Student: The target is Antitoxin: MSGFLDRAKEQAQSALNQGKQKVDEVQQQRAGNDLLKRLGAAYYAERHGSGSPEATQQALTAVQAHITAHGDAFLRGSGT
The starting antibody Fv is: VH: EVQLVESGGGLVQPGGSLRLSCAASGLTSNKGLLSWVRQAPGKGLEWVSVFLNPNNTNNADSVKGRFTISRDNSKNTLYLQMNSLRAEDTAVYYCARHAFLSSMGVWGQGTTVTVSS VL: DIQMTQSPSSLSASVGDRVTITCRASQSIDSYLNWYQQKPGKAPKLLIYAASNLQSGVPSRFSGSGSGTDFTLTISSLQPEDFAIYYCQEVNLFNLRTTFGPGTKVDIK

Predicted structure:
Amino acid sequence: MSGFLDRAKEQAQSALNQGKQKVDEVQQQRAGNDLLKRLGAAYYAERHGSGSPEATQQALTAVQAHITAHGDAFLRGSGT
Amino acid sequence: EVQLVESGGGLVQPGGSLRLSCAASGLTSNKGLLSWVRQAPGKGLEWVSVFLNPNNTNNADSVKGRFTISRDNSKNTLYLQMNSLRAEDTAVYYCARHAFLSSMGVWGQGTTVTVSS
Amino acid sequence: DIQMTQSPSSLSASVGDRVTITCRASQSIDSYLNWYQQKPGKAPKLLIYAASNLQSGVPSRFSGSGSGTDFTLTISSLQPEDFAIYYCQEVNLFNLRTTFGPGTKVDIK
Repeated sequence: MSGFLDRAKEQAQSALNQGKQKVDEVQQQRAGNDLLKRLGAAYYAERHGSGSPEATQQALTAVQAHITAHGDAFLRGSGT
Repeated sequence: EVQLVESGGGLVQPGGSLRLSCAASGLTSNKGLLSWVRQAPGKGLEWVSVFLNPNNTNNADSVKGRFTISRDNSKNTLYLQMNSLRAEDTAVYYCARHAFLSSMGVWGQGTTVTVSS
Repeated sequence: DIQMTQSPSSLSASVGDRVTITCRASQSIDSYLNWYQQKPGKAPKLLIYAASNLQSGVPSRFSGSGSGTDFTLTISSLQPEDFAIYYCQEVNLFNLRTTFGPGTKVDIK
């Protein structure tokens, strides 16, 4: 009986940690993809006369900050 | 475990200059955003400056043109050069390391700057 | 620039009470909102990140909710060590700027 409760606590903690990791991965992927979209929009605007090099650099800096904090896995997108 | 220790605070006259240091230690790499956040006596938290790399920093409007953030990677130390100091710059200055989605997960204990005649 | 407000500015509560603190942004910030606890003479401590995610090591009596402009920090059963000032913080991932709310002081009754 006592060992059952200890194992149940360990399994509950492991499941909570795994769920937190999956939520974090989804959130950072979504945020990273939004920053990439902003970079693409800024670059396109610059090349077509409606943007500026400063706006493109700001968008690139935001992507660099995200990579520094979370790595670059979001650049490869979500697979199936 | 990451630890941040601020130093360099003190008493300075208006118009003076002061350089704060934030020494980082622990097993974590030098990667990540670092910020200075200040708190005037009896007041709330105010973000001051963020460092990503030498070419990519940002400052609050209240300190723009007067404060410069920098990092010496060889010493694992963040700096805040404060020029043209004013009485309203009086505060405890915290160094903070950004964590998930730019939340500030690690804070130093702060260093006190007093700007007074 | 984004303006942040918090309600209430202060409250008095007893151990065991349910405490609710709200934070409002002047424009939508999605869920890029964090909550911090600060005790007298101490640095702030991260409690909640991205509106609703509990930071490692923070007791489960703390929870966050909300999106867009309205956010809530809840303490389900107030403990003696929870008497502190609580700050929300919005983060702009695009320009790396951030704004803290003015704080909510939670005092012992």

Tutor: All structures and outcomes here are computed rather than measured, and real binding may differ.

Student: Does L:N95→S, numbered sequentially along its chain, improve binding, or is it a liability?

Tutor: It's predicted to improve binding and becomes the reference, our best design so far. Either side chain only grazes target Q58, but neighbouring L:F94 gains packing on target L35 and a backbone hydrogen bond to Q58. The smaller serine may let this light-chain loop settle closer.

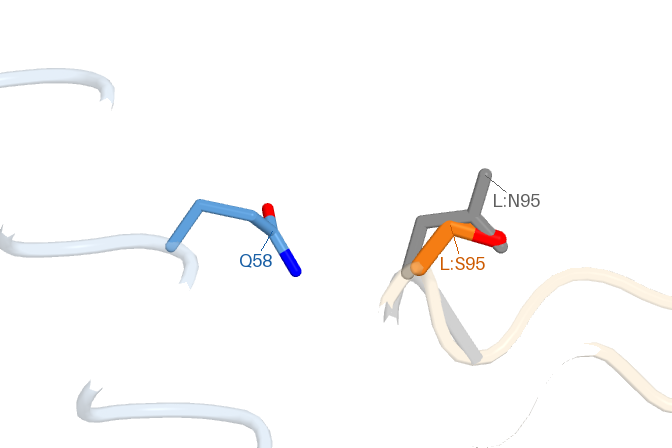
L:N95→S beside target Q58, with the old side chain gray, the new orange and the target blue. These views use one predicted model apiece and draw its polar contacts as dashes; the discussion ignores those that don't recur across predictions.

Student: How does H:F100→P, in the heavy chain, affect the bound state?

Tutor: It's greatly destabilised in the model. The CDR-H3 ring lay against target D24, Q27, Q28 and H70, whereas proline merely brushes Q28 and H70. L:F94 also loses its new hydrogen bond.

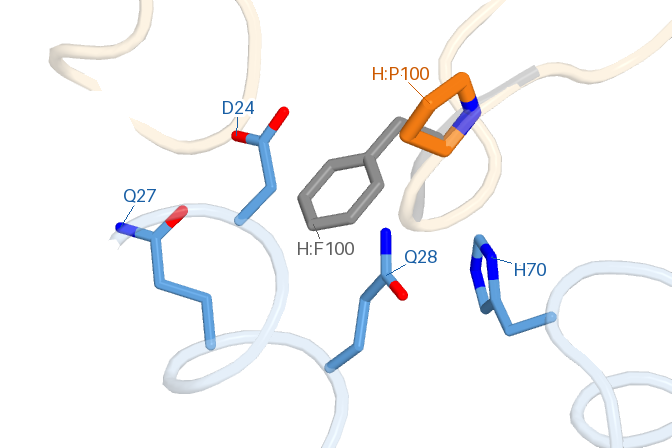
H:F100→P with target D24, Q27, Q28 and H70.

Student: Does the H:N30→S mutant bind more tightly than the reference?

Tutor: No, about as tightly, by prediction, so the reference stays. Neither residue holds a target contact from this CDR-H1 position, though H:L33 comes off target A65.

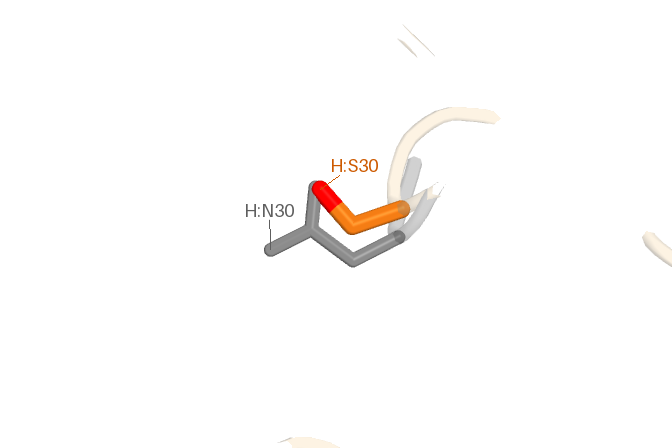
H:N30→S, with no target residue close enough to draw.

Student: Is it true that H:N56→I + L:L93→K would leave binding unaffected?

Tutor: No, predicted binding drops sharply. H:N56 hydrogen-bonded to target T61, and L:L93 skimmed target A31, L35 and A62. The mutant can't be placed reliably. Losing a polar bond or putting charge beside a nonpolar patch could each be responsible.

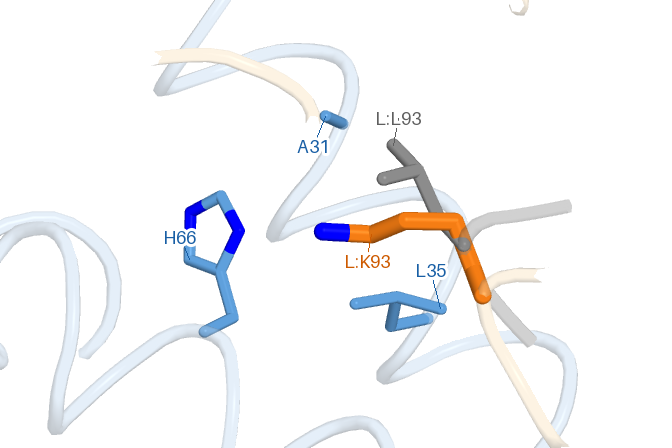
L:L93→K with target A31, L35 and H66.

Student: I'm worried L:Y32→R + L:F94→L + L:L96→R might wreck binding. Should I be?

Tutor: Yes, it's predicted to worsen greatly, leaving no dependable pose. L:Y32 rested on target A31, L:L96 on target A65, and L:F94 on target L35, R38, Q58 and A59. Arginines plausibly suit those alanines poorly, but no swap is isolated here.

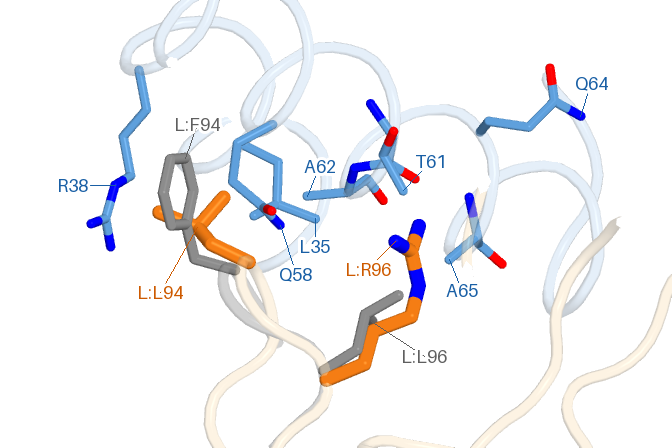
L:F94→L + L:L96→R laid onto the earlier pose, with target L35, R38, Q58, T61 and A65.

Student: Does L:L96→I make this a weaker binder?

Tutor: Yes, far weaker in the prediction. Isoleucine keeps target A65 and adds T61, but H:F100 loses target H70, H:L101 loses target Q28, and CDR-H1 contacts move to target T68. Branching nearer the backbone may shift the whole fit.

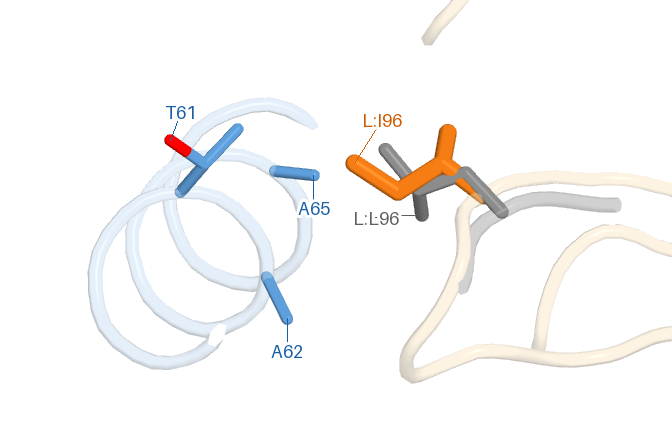
L:L96→I with target T61, A62 and A65.

Student: Is L:N53→Y an improvement or a liability?

Tutor: It's a large predicted liability. This CDR-L2 tyrosine preserves the hydrogen bond to target Q27 and adds packing against V23 and Q27, but L:Y49 no longer packs against target D24. The bulky ring may disturb its neighbour.

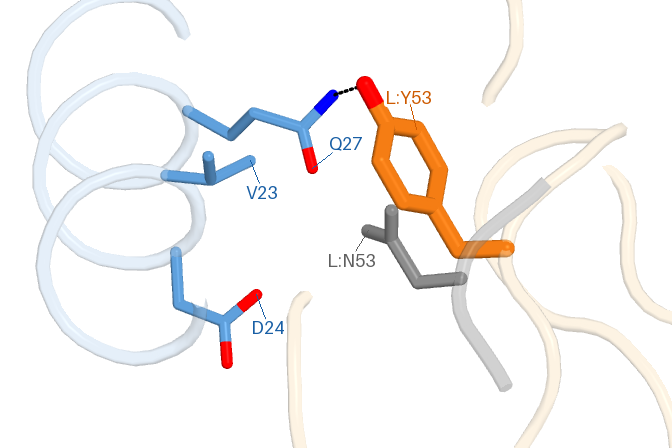
L:N53→Y with target V23, D24 and Q27.

Student: How would you characterise the impact of H:F100→G?

Tutor: The modelled complex is strongly destabilised, and its geometry becomes uncertain. Glycine removes the ring that covered target D24, Q27, Q28 and H70, and probably loosens the loop.

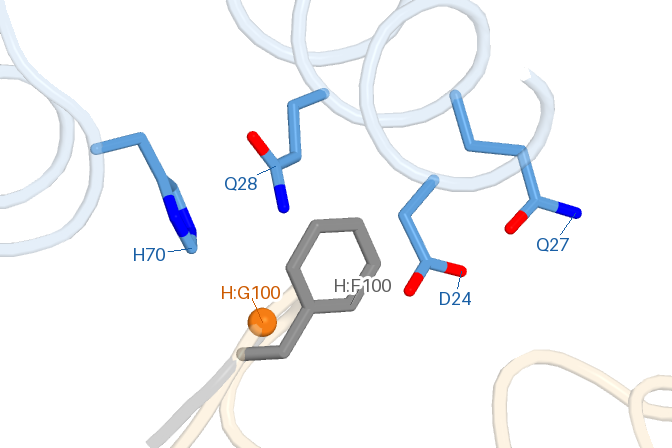
H:F100→G with target D24, Q27, Q28 and H70.

Student: Does H:L101→G bind more tightly than the reference?

Tutor: No, it's expected to bind far less tightly, with no clear docking position. Leucine leaned on target Q27 and Q28 while its backbone hydrogen-bonded to H70. Glycine could still make that bond, but may lack the packing to hold it in place.

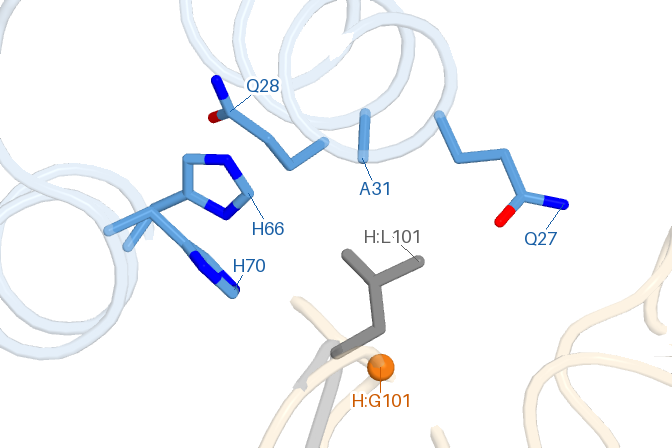
H:L101→G laid onto the earlier pose, with target Q27, Q28, A31, H66 and H70.

Student: Would H:F100→H + L:F94→V leave binding unaffected?

Tutor: No, computed binding falls steeply, and no trustworthy pose emerges. H:F100's ring, by target Q28 and H70, turns more polar, while valine probably can't span L:F94's patch from target L35 to Q58. Either could matter.

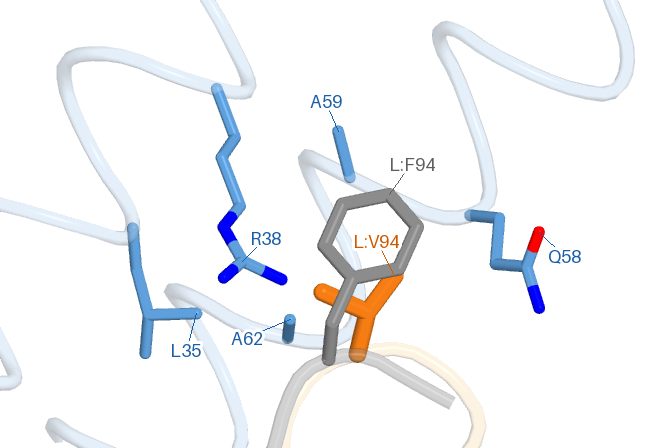
L:F94→V with target L35, R38, Q58, A59 and A62.

Student: Should I worry about H:M104→F + L:R97→E?

Tutor: Yes, binding is predicted to become much worse. Neither position steadily touches the target, before or after, yet H:L101 loses its packing on target Q28, as does L:Y32 on target A31. Added bulk or reversed charge may reshape the loops.

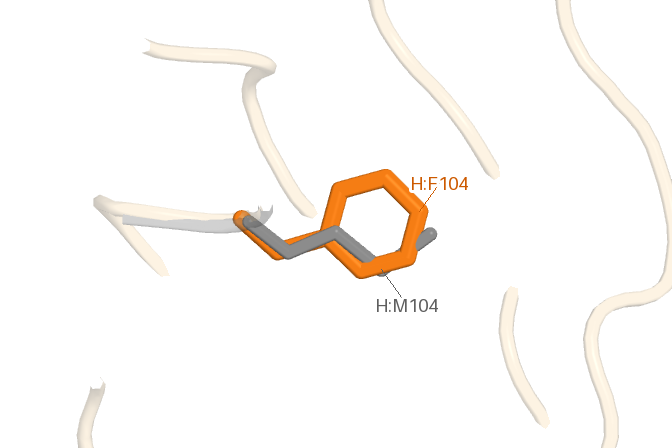
H:M104→F, with no target residue close enough to draw.

Student: Does H:N30→S + L:S31→N + L:N53→S make a weaker binder?

Tutor: No, a stronger one by prediction, and all three swaps enter the reference. L:N31 now lightly touches target Q27 and R30, where serine had no steady contact. L:S53 gives up the hydrogen bond to target Q27, just brushing it and D24. H:S30 stays out of contact and was neutral alone, which suggests the light-chain swaps matter, though these faint contacts don't explain the gain.

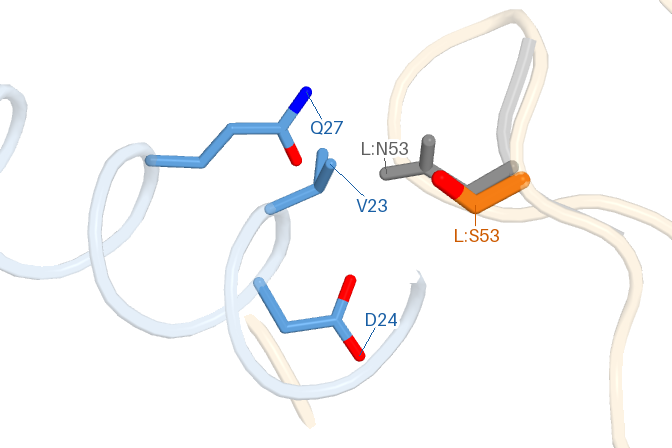
L:N53→S with target V23, D24 and Q27.

Student: On this new reference, does H:F100→P help or hurt?

Tutor: It hurts predicted binding badly. The ring's broad packing gives way to glancing contact with target A69 and H70. CDR-H1 gains backbone hydrogen bonds to target T68 and A69, but H:L101 loses its own to target H70, and H:N56 and L:Y32 lose packing.

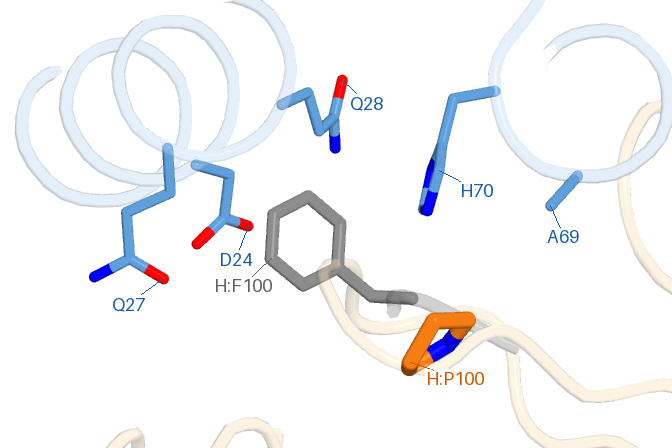
H:F100→P with target D24, Q27, Q28, A69 and H70.

Student: What does H:F100→P + H:M104→N do to the bound state?

Tutor: It's stabilised in the model, and this mutant becomes the reference. Proline only grazes target H70, and H:N104, like the methionine, makes no steady contact. But H:L101 keeps its backbone bond to target H70, adds another to Q28 and packs against H70. That apparently outweighs lost packing at H:N56, L:Y32 and L:Y49, and L:D30 approaching the like-charged target D34. Since proline alone fares badly, H:N104 makes the difference, perhaps by letting the loop rearrange.

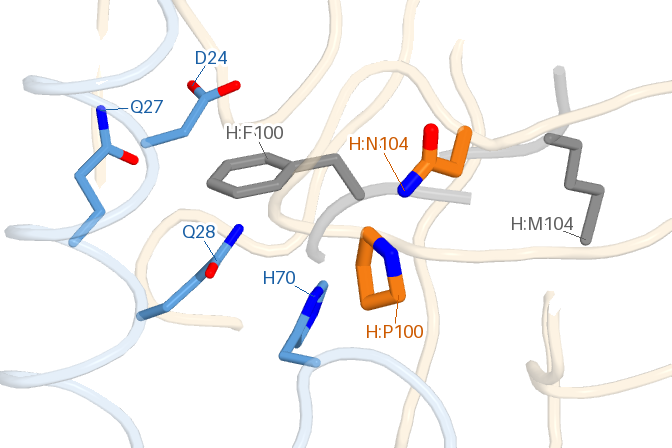
H:F100→P + H:M104→N with target D24, Q27, Q28 and H70.

Student: Does H:A99→F + L:Y49→F + L:F94→H bind more tightly than that?

Tutor: No, less tightly, as modelled. L:F49 still lies against target D24 but lacks the hydroxyl that bonded to it. L:H94 retains target Q58 and A62 but loses L35, R38 and A59. H:F99, like alanine, only skims target A69 and H70. Either light-chain loss could explain the decline.

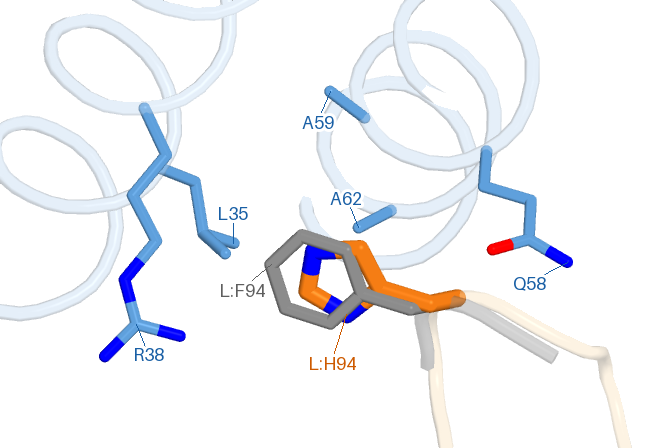
L:F94→H with target L35, R38, Q58, A59 and A62.

Student: Is binding unaffected by H:L52→S + H:S102→K + L:L54→F?

Tutor: No, it's expected to drop a long way. H:S52 keeps target A65 but trades packing on Q64 and T68 for a hydrogen bond to T68. H:K102's contacts remain faint, and L:F54 preserves the backbone bond to target K20. Elsewhere, L:D30 loses a salt bridge to target R38, and L:L93 loses packing on target A62 and A65. The cost can't be assigned to one swap.

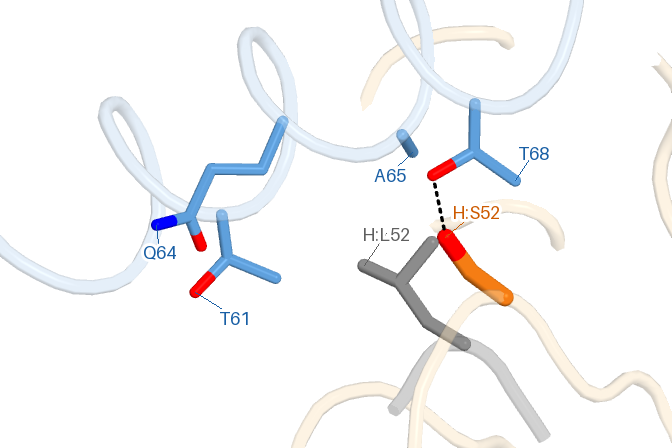
H:L52→S with target T61, Q64, A65 and T68.

Student: Which design is best overall?

Tutor: The one carrying H:N30→S + H:F100→P + H:M104→N + L:S31→N + L:N53→S + L:N95→S. Its predicted binding is far better than the start's, and its interface is modelled confidently.
Its sequence is: VH: EVQLVESGGGLVQPGGSLRLSCAASGLTSSKGLLSWVRQAPGKGLEWVSVFLNPNNTNNADSVKGRFTISRDNSKNTLYLQMNSLRAEDTAVYYCARHAPLSSNGVWGQGTTVTVSS VL: DIQMTQSPSSLSASVGDRVTITCRASQSIDNYLNWYQQKPGKAPKLLIYAASSLQSGVPSRFSGSGSGTDFTLTISSLQPEDFAIYYCQEVNLFSLRTTFGPGTKVDIK

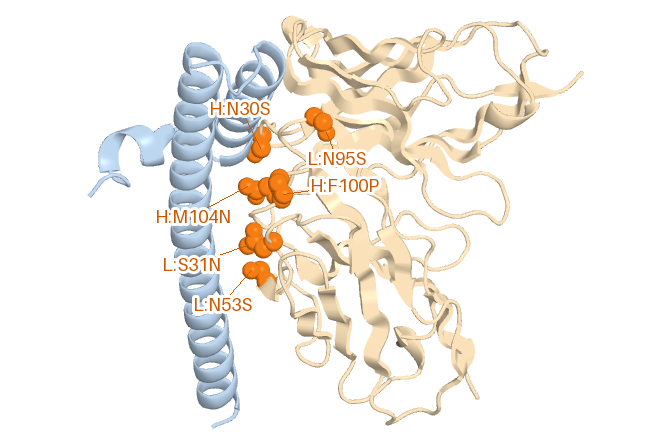
The final complex, with the target pale blue, the binder pale orange and side chains changed from the start as orange spheres.

Student: So what does this target want from a binder?

Tutor: The predictions favor nonpolar packing along its helices: L:F94 across target L35, R38, Q58, A59 and A62, and leucines H:L52, L:L93 and L:L96 along the target's stretch from T61 to T68. H:L101 grips target Q28 and H70 through packing and backbone bonds. Polar partners complete the interface, with L:Y49 on target D24, L:N31 on target Q27, H:N56 on target Q64 and L:D30 on target R38.

They disfavor glycine at H:100 or H:101, tyrosine at L:53, isoleucine at L:96, and proline at H:100 without H:N104. Less certainly, since these swaps come only in combinations, they argue against replacing L:F94 or putting positive charge beside the target's alanine-rich surface.